# Editing a nanobody against an ASCH domain protein

The surface covered by the starting nanobody was built mostly from β-strands, with an exposed tryptophan beside a hydrophobic patch and acidic side chains around the margins. It belonged to an ASCH domain-containing protein from a marine sediment metagenome, and the sequence used may be one domain of that protein.

Target: MTTKILYLTLKRKWFDLIAKGEKRIEYREVKPYWTRRLLDKDGIIKAFDEIHFRNGYGKDAPLLKTEWWGMVENNGMYEILIGDVIK

Starting nanobody: QVQLQESGGGLVQAGGSLRLSCAASGRTLSDYNMGWFRQAPGKEREFVAAIAAVSGKAKYVDSVKGRFTISRDNSKNTVYLEMNSLKPEDTAVYYCGAGDYYSGDLYNADSYDYWGQGTQVTVSS

Predicted structure:
């Protein structure tokens, strides 16, 4: 069974808030780039297991893992629900 | 806007089983984090189990892991707590709570805006 991971890059402020458990929703605009990343070709939300956040680009960028608690589409935004931090 | 009614409590011998139900009216439960909390006499209400809105991810307090199972049936607008291998220390009034999915802290009673009246579970030794 393969773990399905959503990869996101964040600025330090938001990365740190997620690490503390204080930020539980991440937002992305409903636009083609994000739609292709978050929905399959049938328009069904992809069944991710985890979200992996990086603060920056490159192999040494800080990494934070959380559970994926689903997603809601609201007011032109994808609302990604962030679960518990995973060690 | 959401009314919750617990049922299924009662008196049971240690080692026994009960299934609690939490029926909702007013709104569908799919957008709510649903939690079970319990309160023994002279103690504060404590977290037992929760099922996250949208994803359906279940979380449990360590003392009930492997014995209790939370589930949701959206067609019946009902949340269940299946309790197996019951112990006298499980004796409490069990409350069902519903909180908006924007409140991601499943473990804190303050994250739940709507509550049922509670159902008594008594486990005799």

All structures and effects on binding were computed, and none was tested experimentally. Numbering runs sequentially along each chain and follows no antibody scheme. Each variant was made from the template, the best design up to that point, and compared with it.

## Variant 1

The first edit changed the binder's valine 54 to leucine, in CDR2, where the valine lay against target Gly70 and Leu81. Predicted binding was weaker, so the starting design remained the template. The variant could not be placed reliably on the target, and the longer side chain may have fitted poorly in this setting.

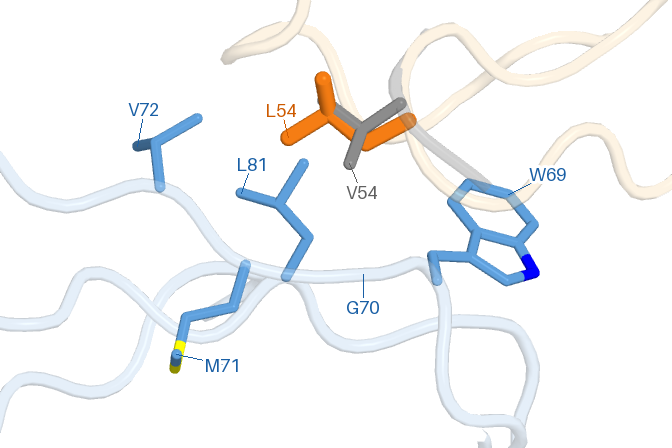
Valine 54 to leucine near target Gly70 and Leu81, with the old side chain gray, the new one orange and target residues blue. Each close-up shows one of several predicted models, with close polar atoms joined by dashes; the text goes by what most predictions agree on, which may be fewer bonds.

## Variant 2

Alanine 52 to proline and lysine 57 to serine, in CDR2, were combined with tyrosine 102 to methionine, in CDR3. Ala52 and Lys57 had touched target Trp69, while Tyr102 met target Ile25 and hydrogen-bonded to Asn74 and Glu79.

The variant ranked lower, and its position on the target was uncertain. Methionine lacks the tyrosine's hydroxyl and proline restricts the backbone, but the effects could not be separated.

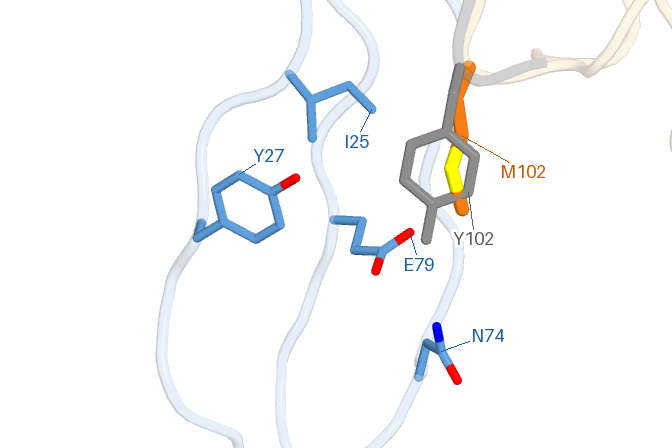
Tyrosine 102 to methionine near target Ile25, Asn74 and Glu79, with the variant overlaid on the template's pose.

## Variant 3

The edits were alanine 52 to isoleucine and, in CDR3, glycine 99 to alanine and tyrosine 101 to isoleucine. Ala52 had rested on target Trp69, and Gly99 had no lasting contact. Tyr101 had covered target Ile25, Val72 and Leu81 and hydrogen-bonded to Glu79.

The modelled interaction got stronger, and this variant became the template. Ile52 stayed on Trp69, Ala99 remained clear of the target, and Ile101 kept only Val72. The binder's Tyr102 gained target Leu81, and Lys57 left Trp69 for a salt bridge with target Glu67. Fuller coverage of the tryptophan may have helped, though no edit could be credited alone.

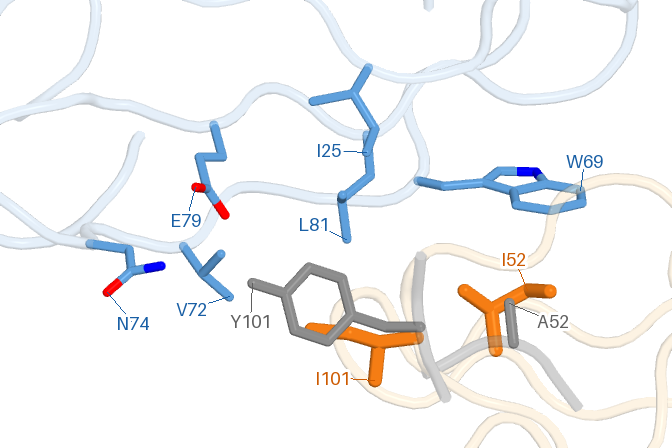
Alanine 52 to isoleucine and tyrosine 101 to isoleucine, with target Trp69, Val72 and Leu81.

## Variant 4

Leucine 29 to isoleucine, in CDR1, accompanied isoleucine 101 to proline and aspartate 105 to glycine, in CDR3. Leu29 had no steady contact, Ile101 touched target Val72, and Asp105 grazed target Arg24.

This combination ranked lower. Pro101 only brushed target Leu81, and neither Ile29 nor Gly105 engaged the target, although the binder's Val54 gained target Met71. Reduced hydrophobic contact or an altered CDR3 shape could have been responsible.

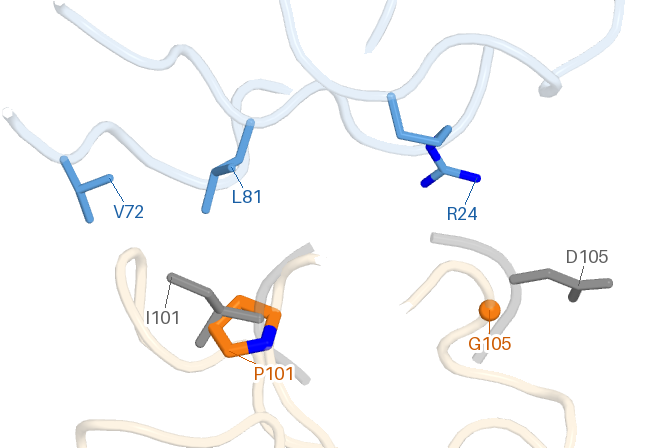
Isoleucine 101 to proline and aspartate 105 to glycine, with target Arg24, Val72 and Leu81.

## Variant 5

The edit was tyrosine 102 to leucine. The binder's ring had lain against target Ile25, Glu79 and Leu81, with a hydrogen bond to Glu79.

Predicted binding weakened. Leucine retained only Ile25, and the binder also lost the Lys57 salt bridge and Ile101's contact with Val72, while Lys57 and Lys59 settled against target Trp69. Tyrosine probably suited this spot because its ring covered hydrophobic surface while its hydroxyl reached an acid.

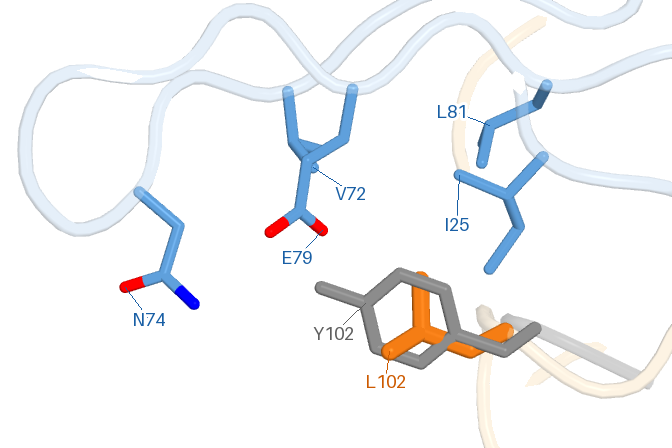
Tyrosine 102 to leucine beside target Ile25, Glu79 and Leu81.

## Variant 6

Next came valine 54 to proline, where the binder's valine now touched target Gly70, Val72 and Leu81. The ranking was essentially unchanged, and the template was kept.

Proline held Gly70 and Leu81 but lost Val72. The binder's Ser55 gained a hydrogen bond to the target Trp69 backbone, and Ile101 reached Leu81. Another compact, nonpolar residue apparently served about as well.

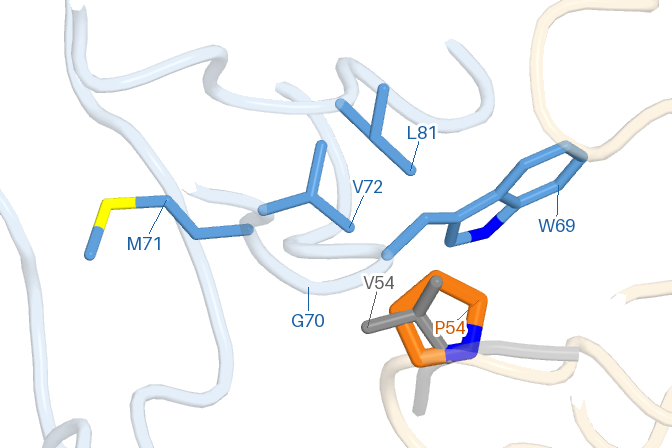
Valine 54 to proline beside target Gly70, Val72 and Leu81.

## Variant 7

The edit valine 54 to leucine was repeated, now alongside Ile52, Ala99 and Ile101, with the valine resting on target Gly70, Val72 and Leu81. This time predicted binding was stronger, and the variant became the template.

Leu54 met target Gly70 and Met71. The binder's Ile101 shifted from Val72 to Leu81, and Ser55 lost its backbone-to-backbone hydrogen bond with Trp69. Since the same edit had ranked lower in variant 1, its value depended on context. Replacing the bulky Tyr101, which shared the same patch, may have made room.

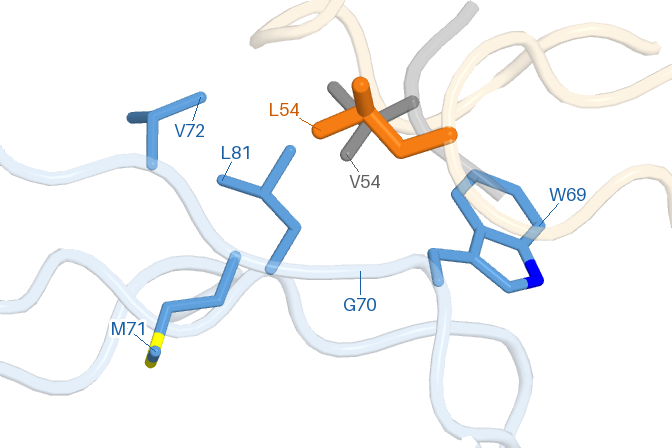
Valine 54 to leucine beside target Gly70, Met71 and Leu81.

## Variant 8

In CDR3, the edit was tyrosine 107 to leucine. The tyrosine had leaned on target Asp84 and hydrogen-bonded to it.

The modelled interaction got weaker. Leucine scarcely reached Asp84, and the binder's Lys57 traded target Glu67 for a salt bridge with Asp49. A shorter side chain with no hydrogen-bond donor was probably a poor partner for the carboxylate.

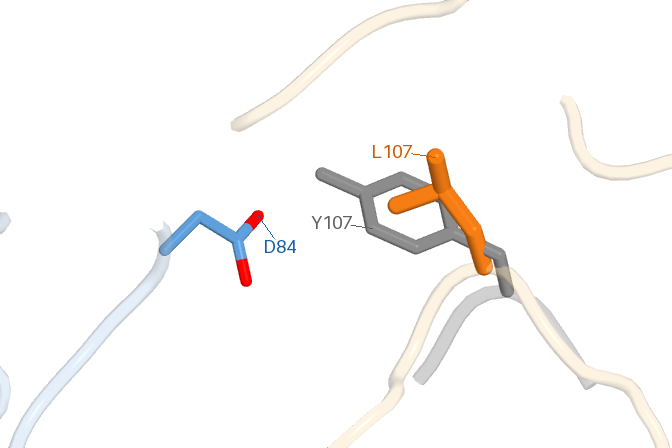
Tyrosine 107 to leucine beside target Asp84.

## Variant 9

This variant joined leucine 54 to phenylalanine, tyrosine 102 to tryptophan and leucine 106 to methionine. Leu54 had touched target Gly70 and Met71; Tyr102, target Ile25, Glu79 and Leu81; and Leu106, in CDR3, target Trp69.

It ranked far lower. Yet Phe54 met Gly70, Val72 and Leu81, Trp102 met Ile25 and Val72 and still hydrogen-bonded to Glu79, and Met106 stayed on Trp69. The contacts did not explain so large a drop, though the bigger rings may have crowded the patch.

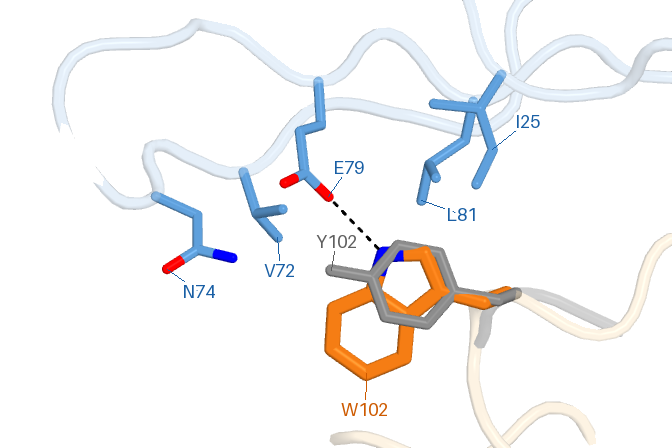
Tyrosine 102 to tryptophan beside target Ile25, Val72 and Glu79.

## Variant 10

The sole edit was isoleucine 52 to glutamate, at a binder position resting on target Trp69. Predicted binding was much weaker, and no dependable pose emerged. A carboxylate against the tryptophan, near target Glu67, would likely be both poorly solvated and repelled.

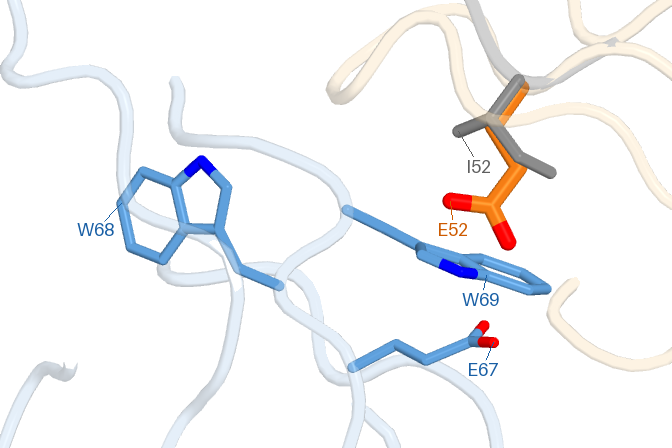
Isoleucine 52 to glutamate near target Glu67 and Trp69, with the variant superimposed on the template's pose.

## Variant 11

The edit aspartate 105 to asparagine removed a charge from a binder residue that had only skimmed target Arg24. The modelled interaction stayed about the same, and the edit was not carried forward. Asn105 made no lasting contact, suggesting that this charge had contributed little.

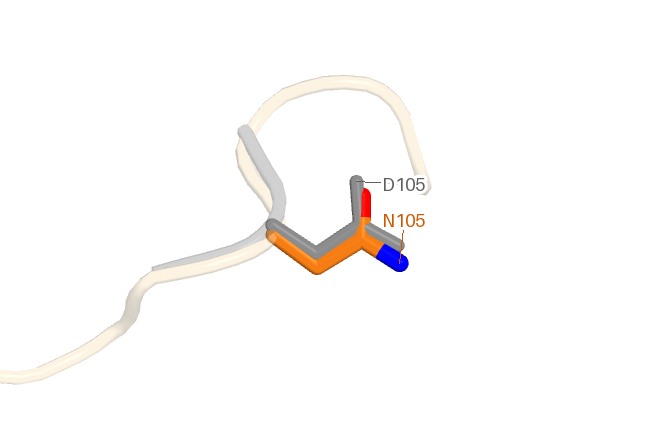
Aspartate 105 to asparagine, with no target residue near enough to draw.

## Variant 12

Leucine 54 to valine came with lysine 57 to glutamate and tyrosine 107 to isoleucine. Leu54 had contacted target Gly70 and Met71, Lys57 had paired with target Glu67, and Tyr107 had hydrogen-bonded to target Asp84.

The variant ranked much lower and could not be confidently placed. The edits at 54 and 107 resembled changes already disfavored, and Glu57 would bring like charges together, so all three may have contributed.

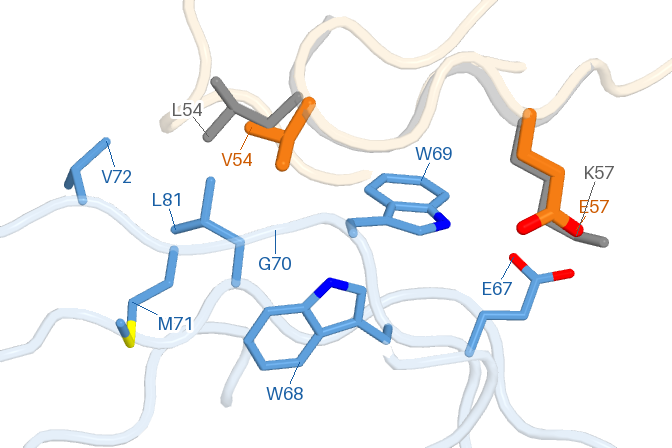
Leucine 54 to valine and lysine 57 to glutamate near target Glu67, Gly70 and Met71, overlaid on the template's pose.

## Variant 13

The edits were leucine 54 to glutamate, glycine 104 to leucine and leucine 106 to tryptophan. Leu54 had touched target Gly70 and Met71, the Gly104 backbone in CDR3 had hydrogen-bonded to target Arg24, and Leu106 had lain against target Trp69.

The modelled interaction got far weaker, with no reliable pose. Charge on the hydrophobic patch and extra bulk beside Trp69 were plausible causes, but neither was isolated.

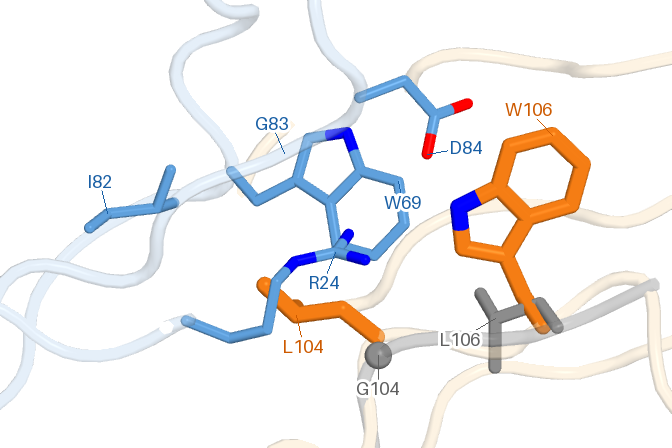
Glycine 104 to leucine and leucine 106 to tryptophan near target Arg24 and Trp69, overlaid on the template's pose.

## Variant 14

Lysine 59 to tyrosine, in CDR2, was combined with aspartate 105 to tyrosine and tyrosine 107 to asparagine. Lys59 had formed salt bridges with target Glu67 and Asp84, Asp105 had grazed target Arg24, and Tyr107 had hydrogen-bonded to Asp84.

Predicted binding fell sharply, and the placement was uncertain. Replacing both of the binder's partners for Asp84 at once may have left that acidic edge unsupported.

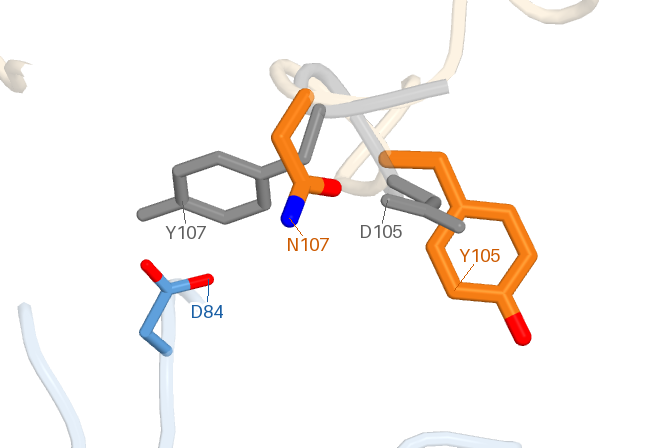
Aspartate 105 to tyrosine and tyrosine 107 to asparagine, with target Asp84, superimposed on the template's pose.

## Variant 15

In CDR2, the edit was serine 55 to valine, where the serine sat against target Trp69. The variant ranked higher and became the template.

Val55 touched the same tryptophan, and no contacts changed elsewhere. Its methyl groups probably suited the aromatic surface better than a hydroxyl did.

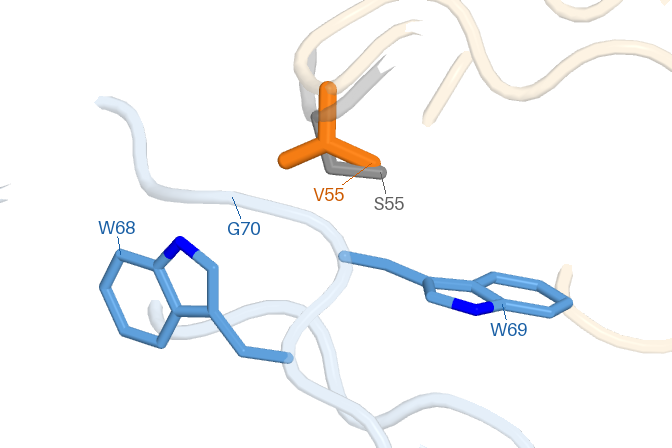
Serine 55 to valine beside target Trp69.

## Variant 16

The edit was glycine 104 to arginine, where the binder's backbone hydrogen-bonded to target Arg24. Predicted binding hardly moved, so the template stood.

Arg104 kept that bond and added contact with Arg24. A backbone bond can survive a change of side chain, and any gain from the added contact may have been offset by the like charges.

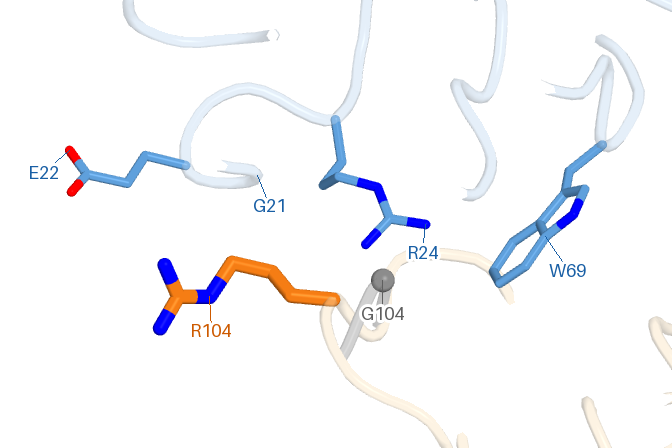
Glycine 104 to arginine near target Glu22 and Arg24.

## Variant 17

The edit valine 55 to lysine replaced a binder side chain lying against target Trp69. The variant ranked lower.

Lys55 still touched Trp69, and added a salt bridge with target Asp49 and a hydrogen bond to the target Phe48 backbone. However, the binder's Leu54 lost Met71 and also Leu81, which it had reached in this template. The new polar bonds apparently did not repay the lost hydrophobic contact.

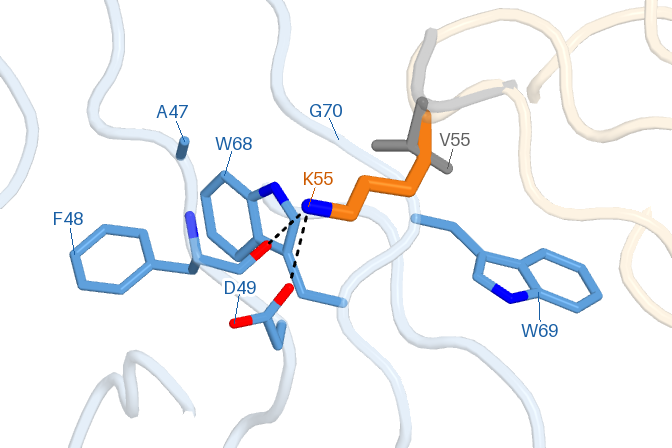
Valine 55 to lysine with target Phe48, Asp49 and Trp69.

## Variant 18

Next was isoleucine 101 to phenylalanine, at a binder position touching target Leu81. The ranking held roughly level, and isoleucine was retained.

Phe101 reached both Val72 and Leu81, and the binder's Lys59 gained target Trp69. The position seemed to accept either hydrophobic shape, with no evident benefit from the extra contact.

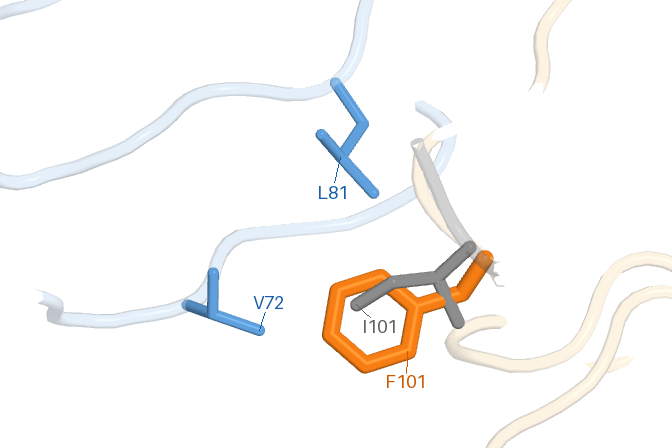
Isoleucine 101 to phenylalanine beside target Val72 and Leu81.

## Variant 19

This variant carried leucine 54 to aspartate, tyrosine 102 to asparagine and leucine 106 to tyrosine. Leu54 had covered target Gly70, Met71 and Leu81; Tyr102, target Ile25, Glu79 and Leu81; and Leu106, target Trp69.

The modelled interaction was far weaker, and no convincing pose was found. Short polar residues at 54 and 102 would probably leave the hydrophobic patch uncovered, though the individual effects were unresolved.

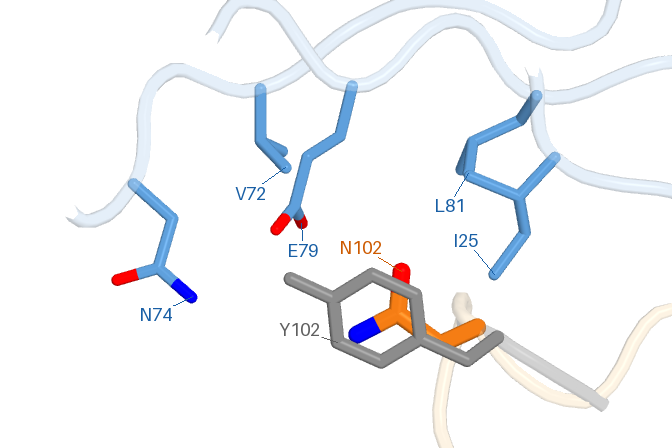
Tyrosine 102 to asparagine near target Ile25, Glu79 and Leu81, overlaid on the template's pose.

## The final design

Variant 15 was the best overall, ranking far higher than the start, with a confidently predicted interface. It carried alanine 52 to isoleucine, valine 54 to leucine, serine 55 to valine, glycine 99 to alanine and tyrosine 101 to isoleucine.

Final nanobody: QVQLQESGGGLVQAGGSLRLSCAASGRTLSDYNMGWFRQAPGKEREFVAAIIALVGKAKYVDSVKGRFTISRDNSKNTVYLEMNSLKPEDTAVYYCGAADIYSGDLYNADSYDYWGQGTQVTVSS

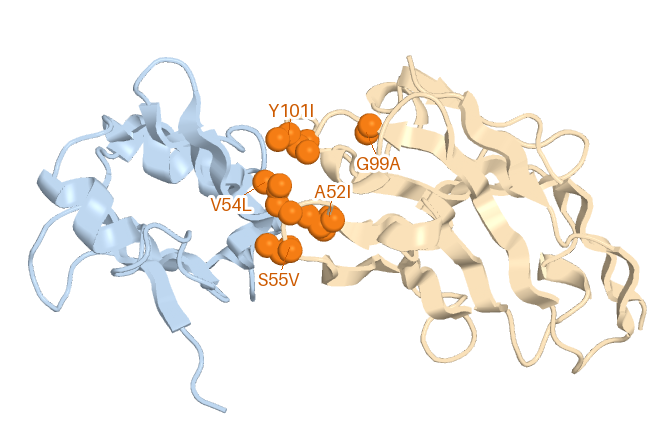
The final complex, with the target pale blue, the binder pale orange and side chains that differ from the start as orange spheres.

## What this target wants from a binder

The predictions favored a hydrophobic center of moderate bulk. Binder Ile52, Val55 and Leu106 gathered around target Trp69. Leu54 covered target Gly70, Met71 and Leu81, though it was favored only after the edits at 52, 99 and 101. Position 101 accepted isoleucine or phenylalanine.

At the margins, the predictions favored partners for the target's acids: binder Tyr102 for Glu79, Tyr107 for Asp84, Lys57 for Glu67, and Lys59 for both Glu67 and Asp84. The lysines were replaced only in combinations, so their case was less direct. Binder position 104 met target Arg24 through its backbone and tolerated arginine, while 105 tolerated losing its charge.

The clearest things to avoid were glutamate at 52, lysine at 55 and leucine in place of either tyrosine. Acids at 54 and aromatics at 106 appeared only in combinations that ranked far lower. Additional contacts did not by themselves make predicted binding stronger.